Shaping a minibinder for a UspA-related protein

The starting design is an 81-residue minibinder aimed at a universal stress protein UspA-related nucleotide-binding protein from Halobacteriales.

Target: MYDTIIVPTDGSDAAQSAVEHGISQAGAHDARLFFLAVVEMSGSTASEAHRGEAVEEKRTAKREVVDALVGEATEAGVDAEGIVEVGIPSRVIVEEATDRGIDMIIMGTQARSGVGRFLFGSVTDQVIQDGEIPVLAIQS

Starting design: HEESDEEIYIALKKESPDEEGAKIFMYLKVKYDENGKPKVVGYVVEVDKKNITRENLKKLLKELLEEANEILEMLSEVRKQ

Modelled complex:
């Protein structure tokens, strides 16, 4: 039985398909829904102070994204919460899902039909590789 | 064009606690038919250890199939709403 669902989102069209699936599944099964946006840390050009300012702007932008998605879920009668975290996307996704006891991760993907290991994007592939929580990957 | 032409992939991994490096990945490609029932239209199984024992292979595959079936049942129940 899947009672908790997390939907990582980067705001893309592919992520929106996963959002819609998450709302649908949560509504059908009376599950709790979490939207997760990750502010990816970049160490290439940052000082500690400079990194803090850039991260805060991105955190604010991500907060707006997840708040809008919670509104969408609420309009559909789904109990949802938004999460914004900073870090490496695949690591944050696995850690947040583990810490919250998530039963299923629903992610958008641009994978192409075919065979073999290259069905998904790098973040999705890493989440599958590094965790044991089932992943439902949505390609529209 | 129909918006129900999405491709859904169920991706699962199981690791053996007894045989280091023994991992199996199972990927199911799923599409909804005209009645809203999920149908498996393709699959891939990857074994990450060249010489995995037959007993561990059977055990991990059984666990993967059980979990996959639970997810397919979950997807099937959405159309009842």
């Amino acid at each position: 039985m899947y009672d908790t669902i997390i939907v990582p989102t980067d705001g893309s069209d592919a992520a929106q398909s996963a959002v819609e699936h998450g709302i649908s599944q949560a509504g059908a099964h009376d599950a709790r829904l979490f939207f997760l946006a990750v502010v990816e840390m970049s160490g290439s050009t940052a000082s500690e102070a400079h990194r803090g300012e850039a991260v805060e702007e991105k955190r604010t932008a991500k907060r707006e994204v997840v708040d809008a998605l919670v509104g969408e879920a609420t309009e559909a009668g789904v109990d949802a919460e938004g999460i914004v975290e900073v870090g490496i996307p695949s690591r944050v996704i696995v850690e947040e899902a583990t810490d919250r006891g998530i039963d299923m991760i629903i992610m958008g993907t641009q994978a192409r039909s075919g065979v073999g290991r290259f069905l998904f994007g790098s973040v999705t592939d890493q989440v599958i590789q590094d965790g044991e929580i089932p992943v439902l990957a949505i390609q529209s | 064009h129909e918006e129900s032409d999405e491709e859904i992939y169920i991706a699962l991994k199981k690791e053996s606690p007894d045989e280091e490096g023994a991992k199996i990945f199972m990927y199911l490609k799923v599409k909804y038919d005209e009645n809203g029932k999920p149908k498996v239209v393709g699959y891939v199984v990857e074994v990450d250890k060249k010489n995995i024992t037959r007993e561990n292979l059977k055990k991990l595959l059984k666990e993967l199939l059980e979990e996959a079936n639970e997810i397919l049942e979950m997807l099937s129940e959405v159309r009842k709403q």

The binder's first strand pairs with the target's strand at Val135, Ala137 and Gln139. Its second strand rests on target Phe120, Ile128 and Gln129, and its helix on target Tyr2, Met104 and Pro134. Every structure and outcome here is a computer prediction, not a laboratory measurement.

Each trial alters the reference, meaning the best design so far. Substitutions are always in the binder, and the residues they contact are the target's.

1. Q: Ile10 grazes Val135 and Leu136 from the first strand, and helical Leu75 packs on Leu136. What does Ile10Met/Leu75Ala do to binding? A: It is predicted to impair it greatly. Met10 packs on Leu136, but Ala75 only brushes Gln25. Methionine may not replace the hydrophobic cover that leucine gave.

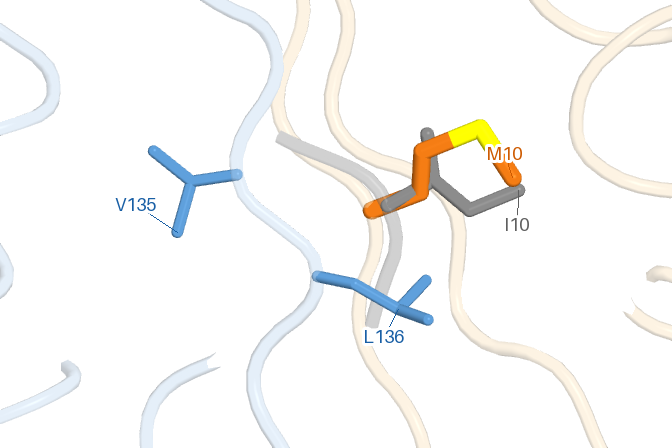
Ile10Met beside target Val135 and Leu136, with the old side chain gray, the new one orange and target residues blue. These views use one predicted model apiece and draw its polar contacts as dashes; the text goes by what most predictions agree on, which may be fewer bonds.

2. Q: Ala11 touches Ile128 and pairs with Val135's backbone. Lys13 bonds to the Gln129 and Gly131 backbones, and Ile71 contacts Tyr2, Met104 and Pro134. Which binds more strongly, Ala11Pro/Lys13Arg/Ile71Met or the reference? A: The reference is predicted to, by far. The variant finds no reliable placement. Proline lacks a backbone NH and could disrupt strand pairing, though the other substitutions may contribute.

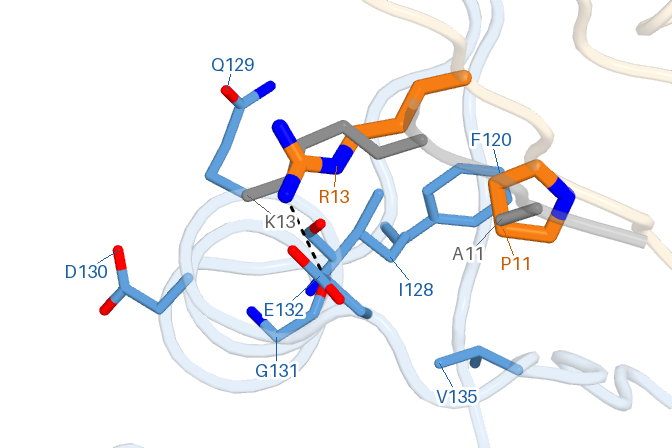
Lys13Arg and Ala11Pro near target Ile128, Glu132 and Val135.

3. Q: In the helix, Glu67 touches Pro134, and Met74 lies against Tyr2, Gln25, His29 and Met104. Does Glu67Tyr/Met74Phe sacrifice binding strength? A: Yes, predicted strength falls. Phe74 keeps methionine's partners, while Tyr67 leaves Pro134 and merely skims Tyr2. The rigid rings may fit less well than flexible chains.

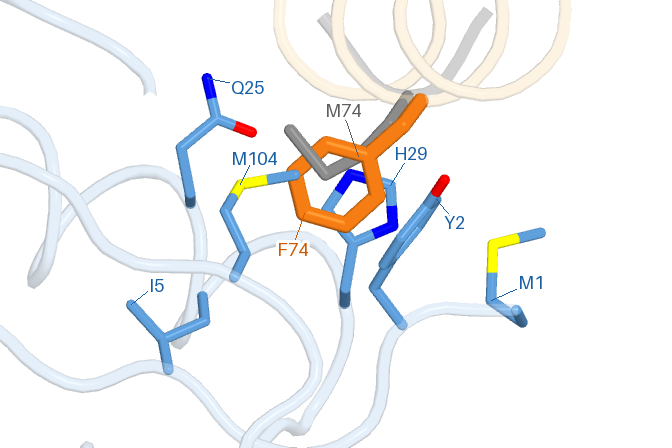
Met74Phe among target Tyr2, Gln25, His29 and Met104.

4. Q: On the second strand, Lys23 has no steady partner and Phe25 covers Ile128 and Gln129. Is Lys23Arg/Phe25Pro a gain, a loss or neutral for binding? A: A predicted loss. Arg23 forms a salt bridge with Glu132, and Pro25 retains phenylalanine's partners. Proline may strain the strand more than the bridge repays.

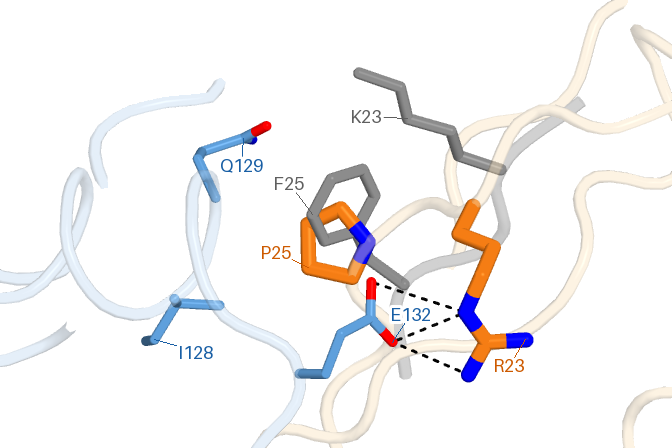
Phe25Pro and Lys23Arg beside target Ile128, Gln129 and Glu132.

5. Q: Ala11 sits against Ile128, and Ile71 against Tyr2, Met104 and Pro134. How does Ala11Asp/Ile71Leu affect binding? A: It impairs predicted binding severely, leaving no dependable arrangement of the complex. Burying aspartate's charge beside Ile128 is a likely cost, although leucine's different branching could also matter.

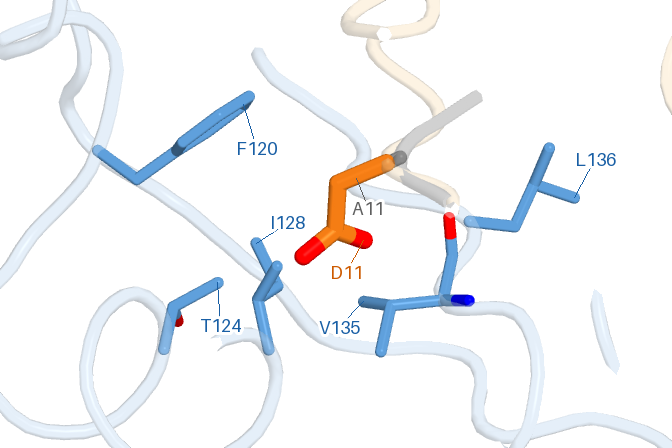
Ala11Asp, laid onto the earlier design's pose, near target Phe120, Ile128 and Val135.

6. Q: Third-strand Glu46 grazes Arg117, while Ile71 occupies the patch around Met104. How does Glu46Phe/Ile71Phe rank against the reference? A: The reference appears much stronger in the model. Phe46 packs on Gly116 and Arg117, and Phe71 adds Leu136, but binder Met74 loses Met104. The larger ring at 71 may crowd the helix.

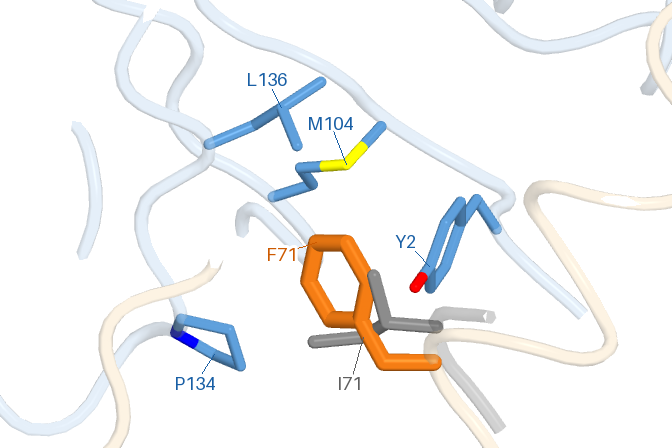
Ile71Phe against target Tyr2, Met104, Pro134 and Leu136.

7. Q: First-strand Glu15 lies near the like-charged Glu132, Glu46 skims Arg117, and Glu67 touches Pro134. Does Glu15Trp/Glu46Leu/Glu67Arg cost binding strength? A: Yes, modelled strength drops. Trp15 and Arg67 both hydrogen-bond with Glu132, Leu46 has no lasting contact, and binder Lys13 loses its bond to Gly131. These mixed changes offer no clear explanation.

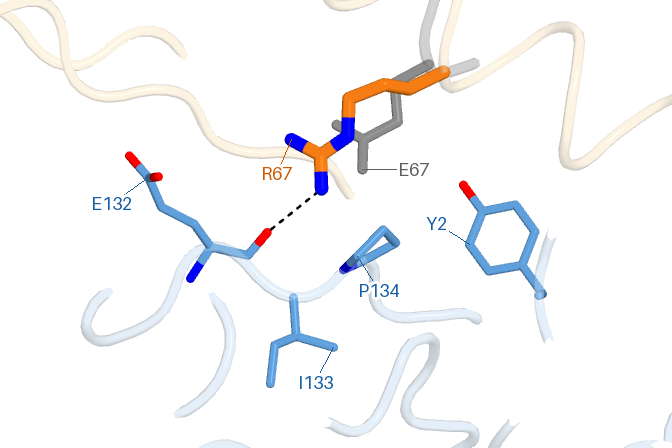
Glu67Arg near target Glu132 and Pro134.

8. Q: Loop residue Glu6 bonds to His21, Ala11 touches Ile128, and Val78, past the helix, meets Gln25 and Ala28. Is Glu6Lys/Ala11Ser/Val78Leu a gain, a loss or neutral? A: A large predicted loss. Lys6 gives up His21, Leu78 gives up Ala28, and the helix sheds contacts. Ser11 preserves strand pairing, but its hydroxyl may suit the hydrophobic surroundings poorly.

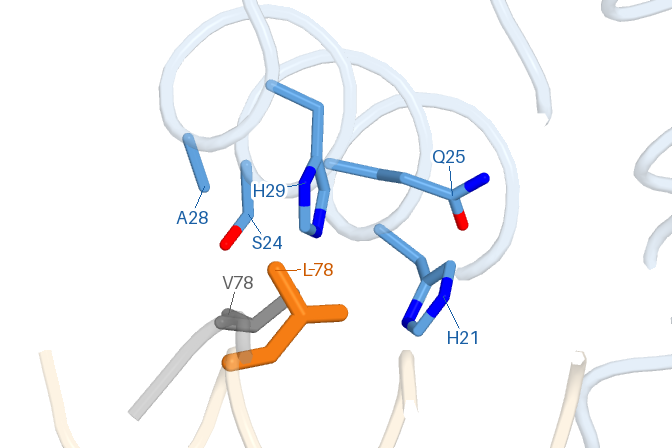
Val78Leu beside target Gln25 and Ala28.

9. Q: Glu6 contacts His21 and Ser140, and first-strand Ile8 packs on His21, Leu136 and Ile138. What does Glu6Asn/Ile8Leu do to binding? A: No clear effect is predicted, so the reference stays. Both positions lose His21, but Leu8 still covers Leu136 and Ile138, and binder Tyr9 gains a hydrogen bond to Gln139. The His21 contacts seem dispensable here.

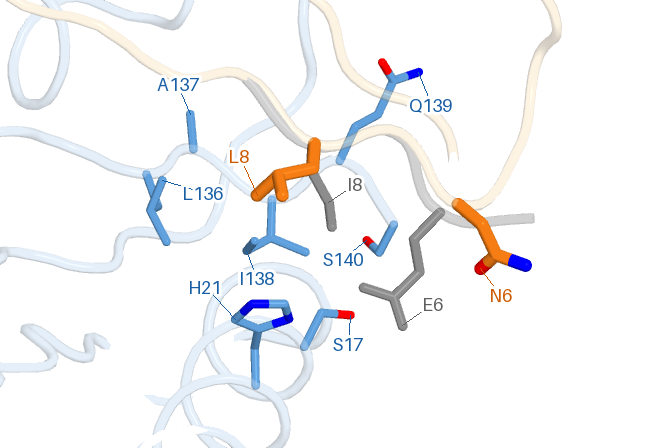
Ile8Leu and Glu6Asn near target His21, Leu136, Ile138 and Gln139.

10. Q: Tyr9 and Tyr27, on neighboring strands, share Phe120. Tyr27 also touches Ile128, and Leu75 touches Leu136. Which binds more strongly, Tyr9Glu/Tyr27Trp/Leu75Ile or the reference? A: The reference, by a wide predicted margin. Glu9 keeps only its backbone pairing, Trp27 shifts to Arg117, and Ile75 hardly reaches Leu136. Uncovering these hydrophobic residues probably hurts.

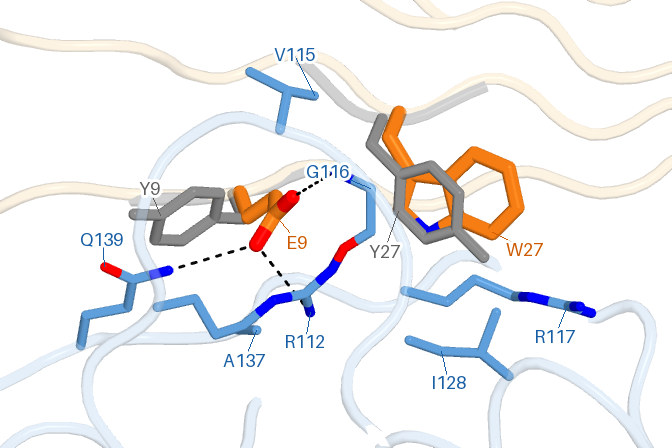
Tyr9Glu and Tyr27Trp near target Arg117, Ile128 and Ala137.

11. Q: Glu2 has no stable contact, Glu7 pairs with Gln139's backbone, and Ile8 meets His21, Leu136 and Ile138. Does Glu2Lys/Glu7Thr/Ile8Val sacrifice binding strength? A: No, predicted strength improves, and this becomes the reference. Lys2 stays free, Thr7 keeps the pairing, and Val8 holds Leu136 and Ile138. Binder Tyr9 bonds to Gln139, but it also does so in neutral trial 9. Threonine and valine favor strands and may steady this edge.

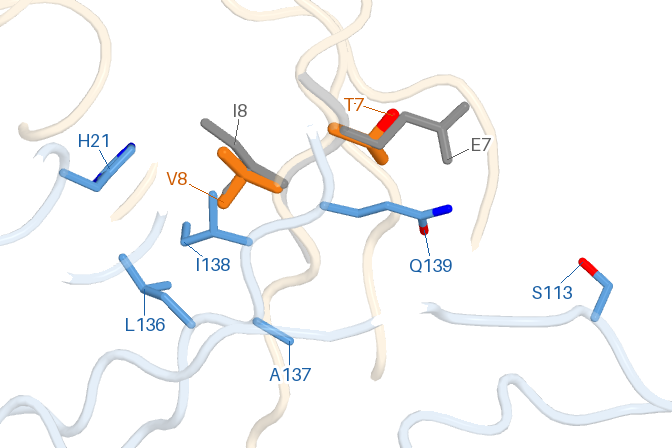
Ile8Val and Glu7Thr along target Leu136, Ile138 and Gln139.

12. Q: Tyr9 now packs on Ala111, Phe118 and Phe120 and bonds to Gln139, while Val78 touches Ser24 and Gln25. Is Tyr9Met/Val78Lys a gain, a loss or neutral? A: A computed loss. Lys78 bonds to His21, and Met9 retains both phenylalanines but loses Ala111 and Gln139. Tyrosine's ring and hydroxyl may serve this site better.

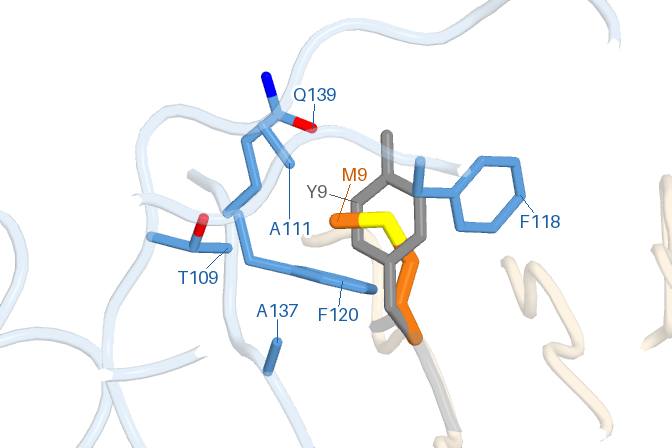
Tyr9Met among target Ala111, Phe118, Phe120 and Gln139.

13. Q: Phe25 covers Ile128 and Gln129, Tyr27 meets Phe118, Phe120 and Ile128, and Ile71 reaches Pro134. How does Phe25Trp/Tyr27Trp/Ile71Val affect binding? A: It is predicted to impair it. Trp25 keeps its partners, Trp27 trades Phe118 and Ile128 for Gly116 and Arg117, and Val71 loses Pro134. Tryptophan may be too bulky at 27, and valine too short at 71.

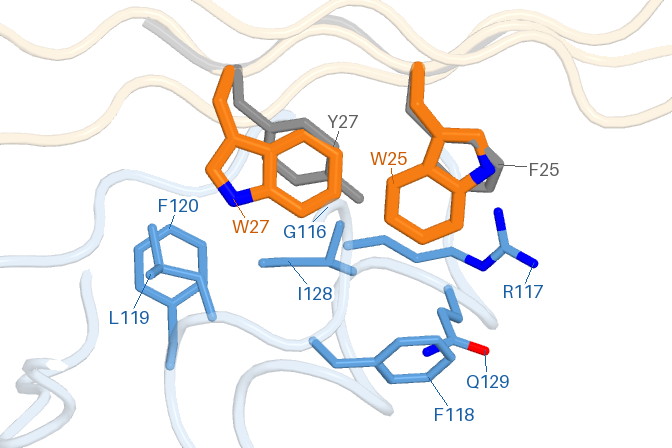
Tyr27Trp and Phe25Trp near target Arg117, Phe120, Ile128 and Gln129.

14. Q: Second-strand Tyr32 brushes His21, third-strand Val44 lies on Gly116, Arg117 and Phe118, and Val78 touches Ser24 and Gln25. How does Tyr32Phe/Val44Glu/Val78Ala rank against the reference? A: They look equivalent in prediction, and the reference stays. Phe32 has no steady partner, Glu44 keeps only Phe118, and Ala78 only Gln25. The lost contacts probably contribute little.

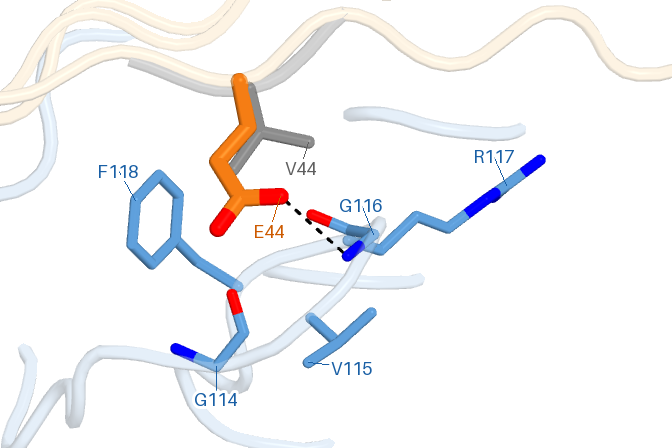
Val44Glu beside target Gly116, Arg117 and Phe118.

15. Q: Glu15 still sits near Glu132, and Tyr27 rests on Phe118, Phe120 and Ile128. Does Glu15Thr/Tyr27Glu cost binding strength? A: No, modelled strength improves, and both substitutions carry forward. Thr15 replaces a like-charge encounter with hydrogen bonding to Glu132. Glu27 forms a salt bridge with Arg117 and bonds to Phe118's backbone while still touching both phenylalanines. Better charge matching at either site could be responsible.

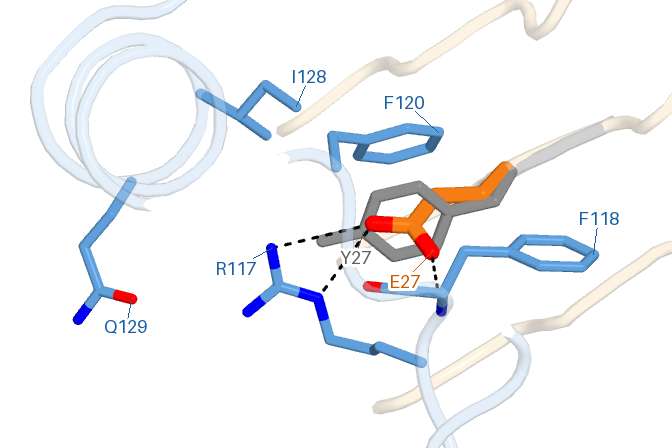
Tyr27Glu beside target Arg117, Phe118 and Phe120.

16. Q: Glu6 now packs on Ile138, while helical Glu70 touches Tyr2 and bonds to Met1's backbone. Is Glu6Asp/Glu70Arg a gain, a loss or neutral? A: A predicted gain, giving a new reference. Asp6 bonds to His21 and nestles against Ile138, Gln139 and Ser140, while Arg70 keeps only Tyr2. The shorter acid may fit more snugly, though its effect is not isolated.

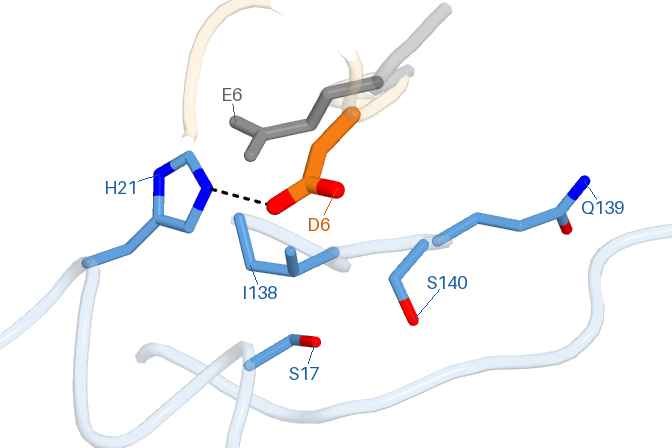
Glu6Asp near target His21, Ile138, Gln139 and Ser140.

The best design combines Glu2Lys/Glu6Asp/Glu7Thr/Ile8Val/Glu15Thr/Tyr27Glu/Glu70Arg. It is predicted to bind far better than the start, with a confidently modelled interface.

Final design: HKESDDTVYIALKKTSPDEEGAKIFMELKVKYDENGKPKVVGYVVEVDKKNITRENLKKLLKELLEEANRILEMLSEVRKQ

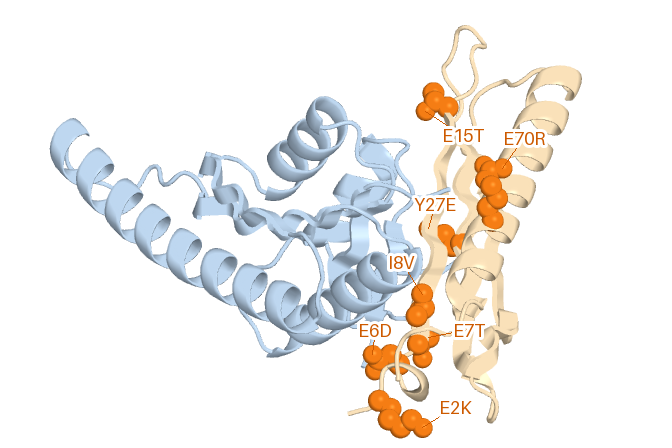
The final complex, with the target pale blue, the binder pale orange and side chains that differ from the start as orange spheres.

What does this target want? Since substitutions come in groups, single-position preferences are inferences. The predictions favor a binder strand paired with target Val135, Ala137 and Gln139, carrying strand-friendly Thr7 and Val8, aromatic Tyr9 against target Phe118 and Phe120, and small, nonpolar Ala11 beside target Ile128. They favor keeping binder Phe25 over that same isoleucine, and aliphatic Ile71, Met74 and Leu75 along the patch formed by target Tyr2, Met104, Pro134 and Leu136.

Around this core, they favor matched polar groups: binder Asp6 near target His21, uncharged Thr15 near target Glu132, and Glu27 facing target Arg117. They argue against proline in the binder's strands, polar side chains at 11, tryptophan at 27, and reshaping 71 or 75.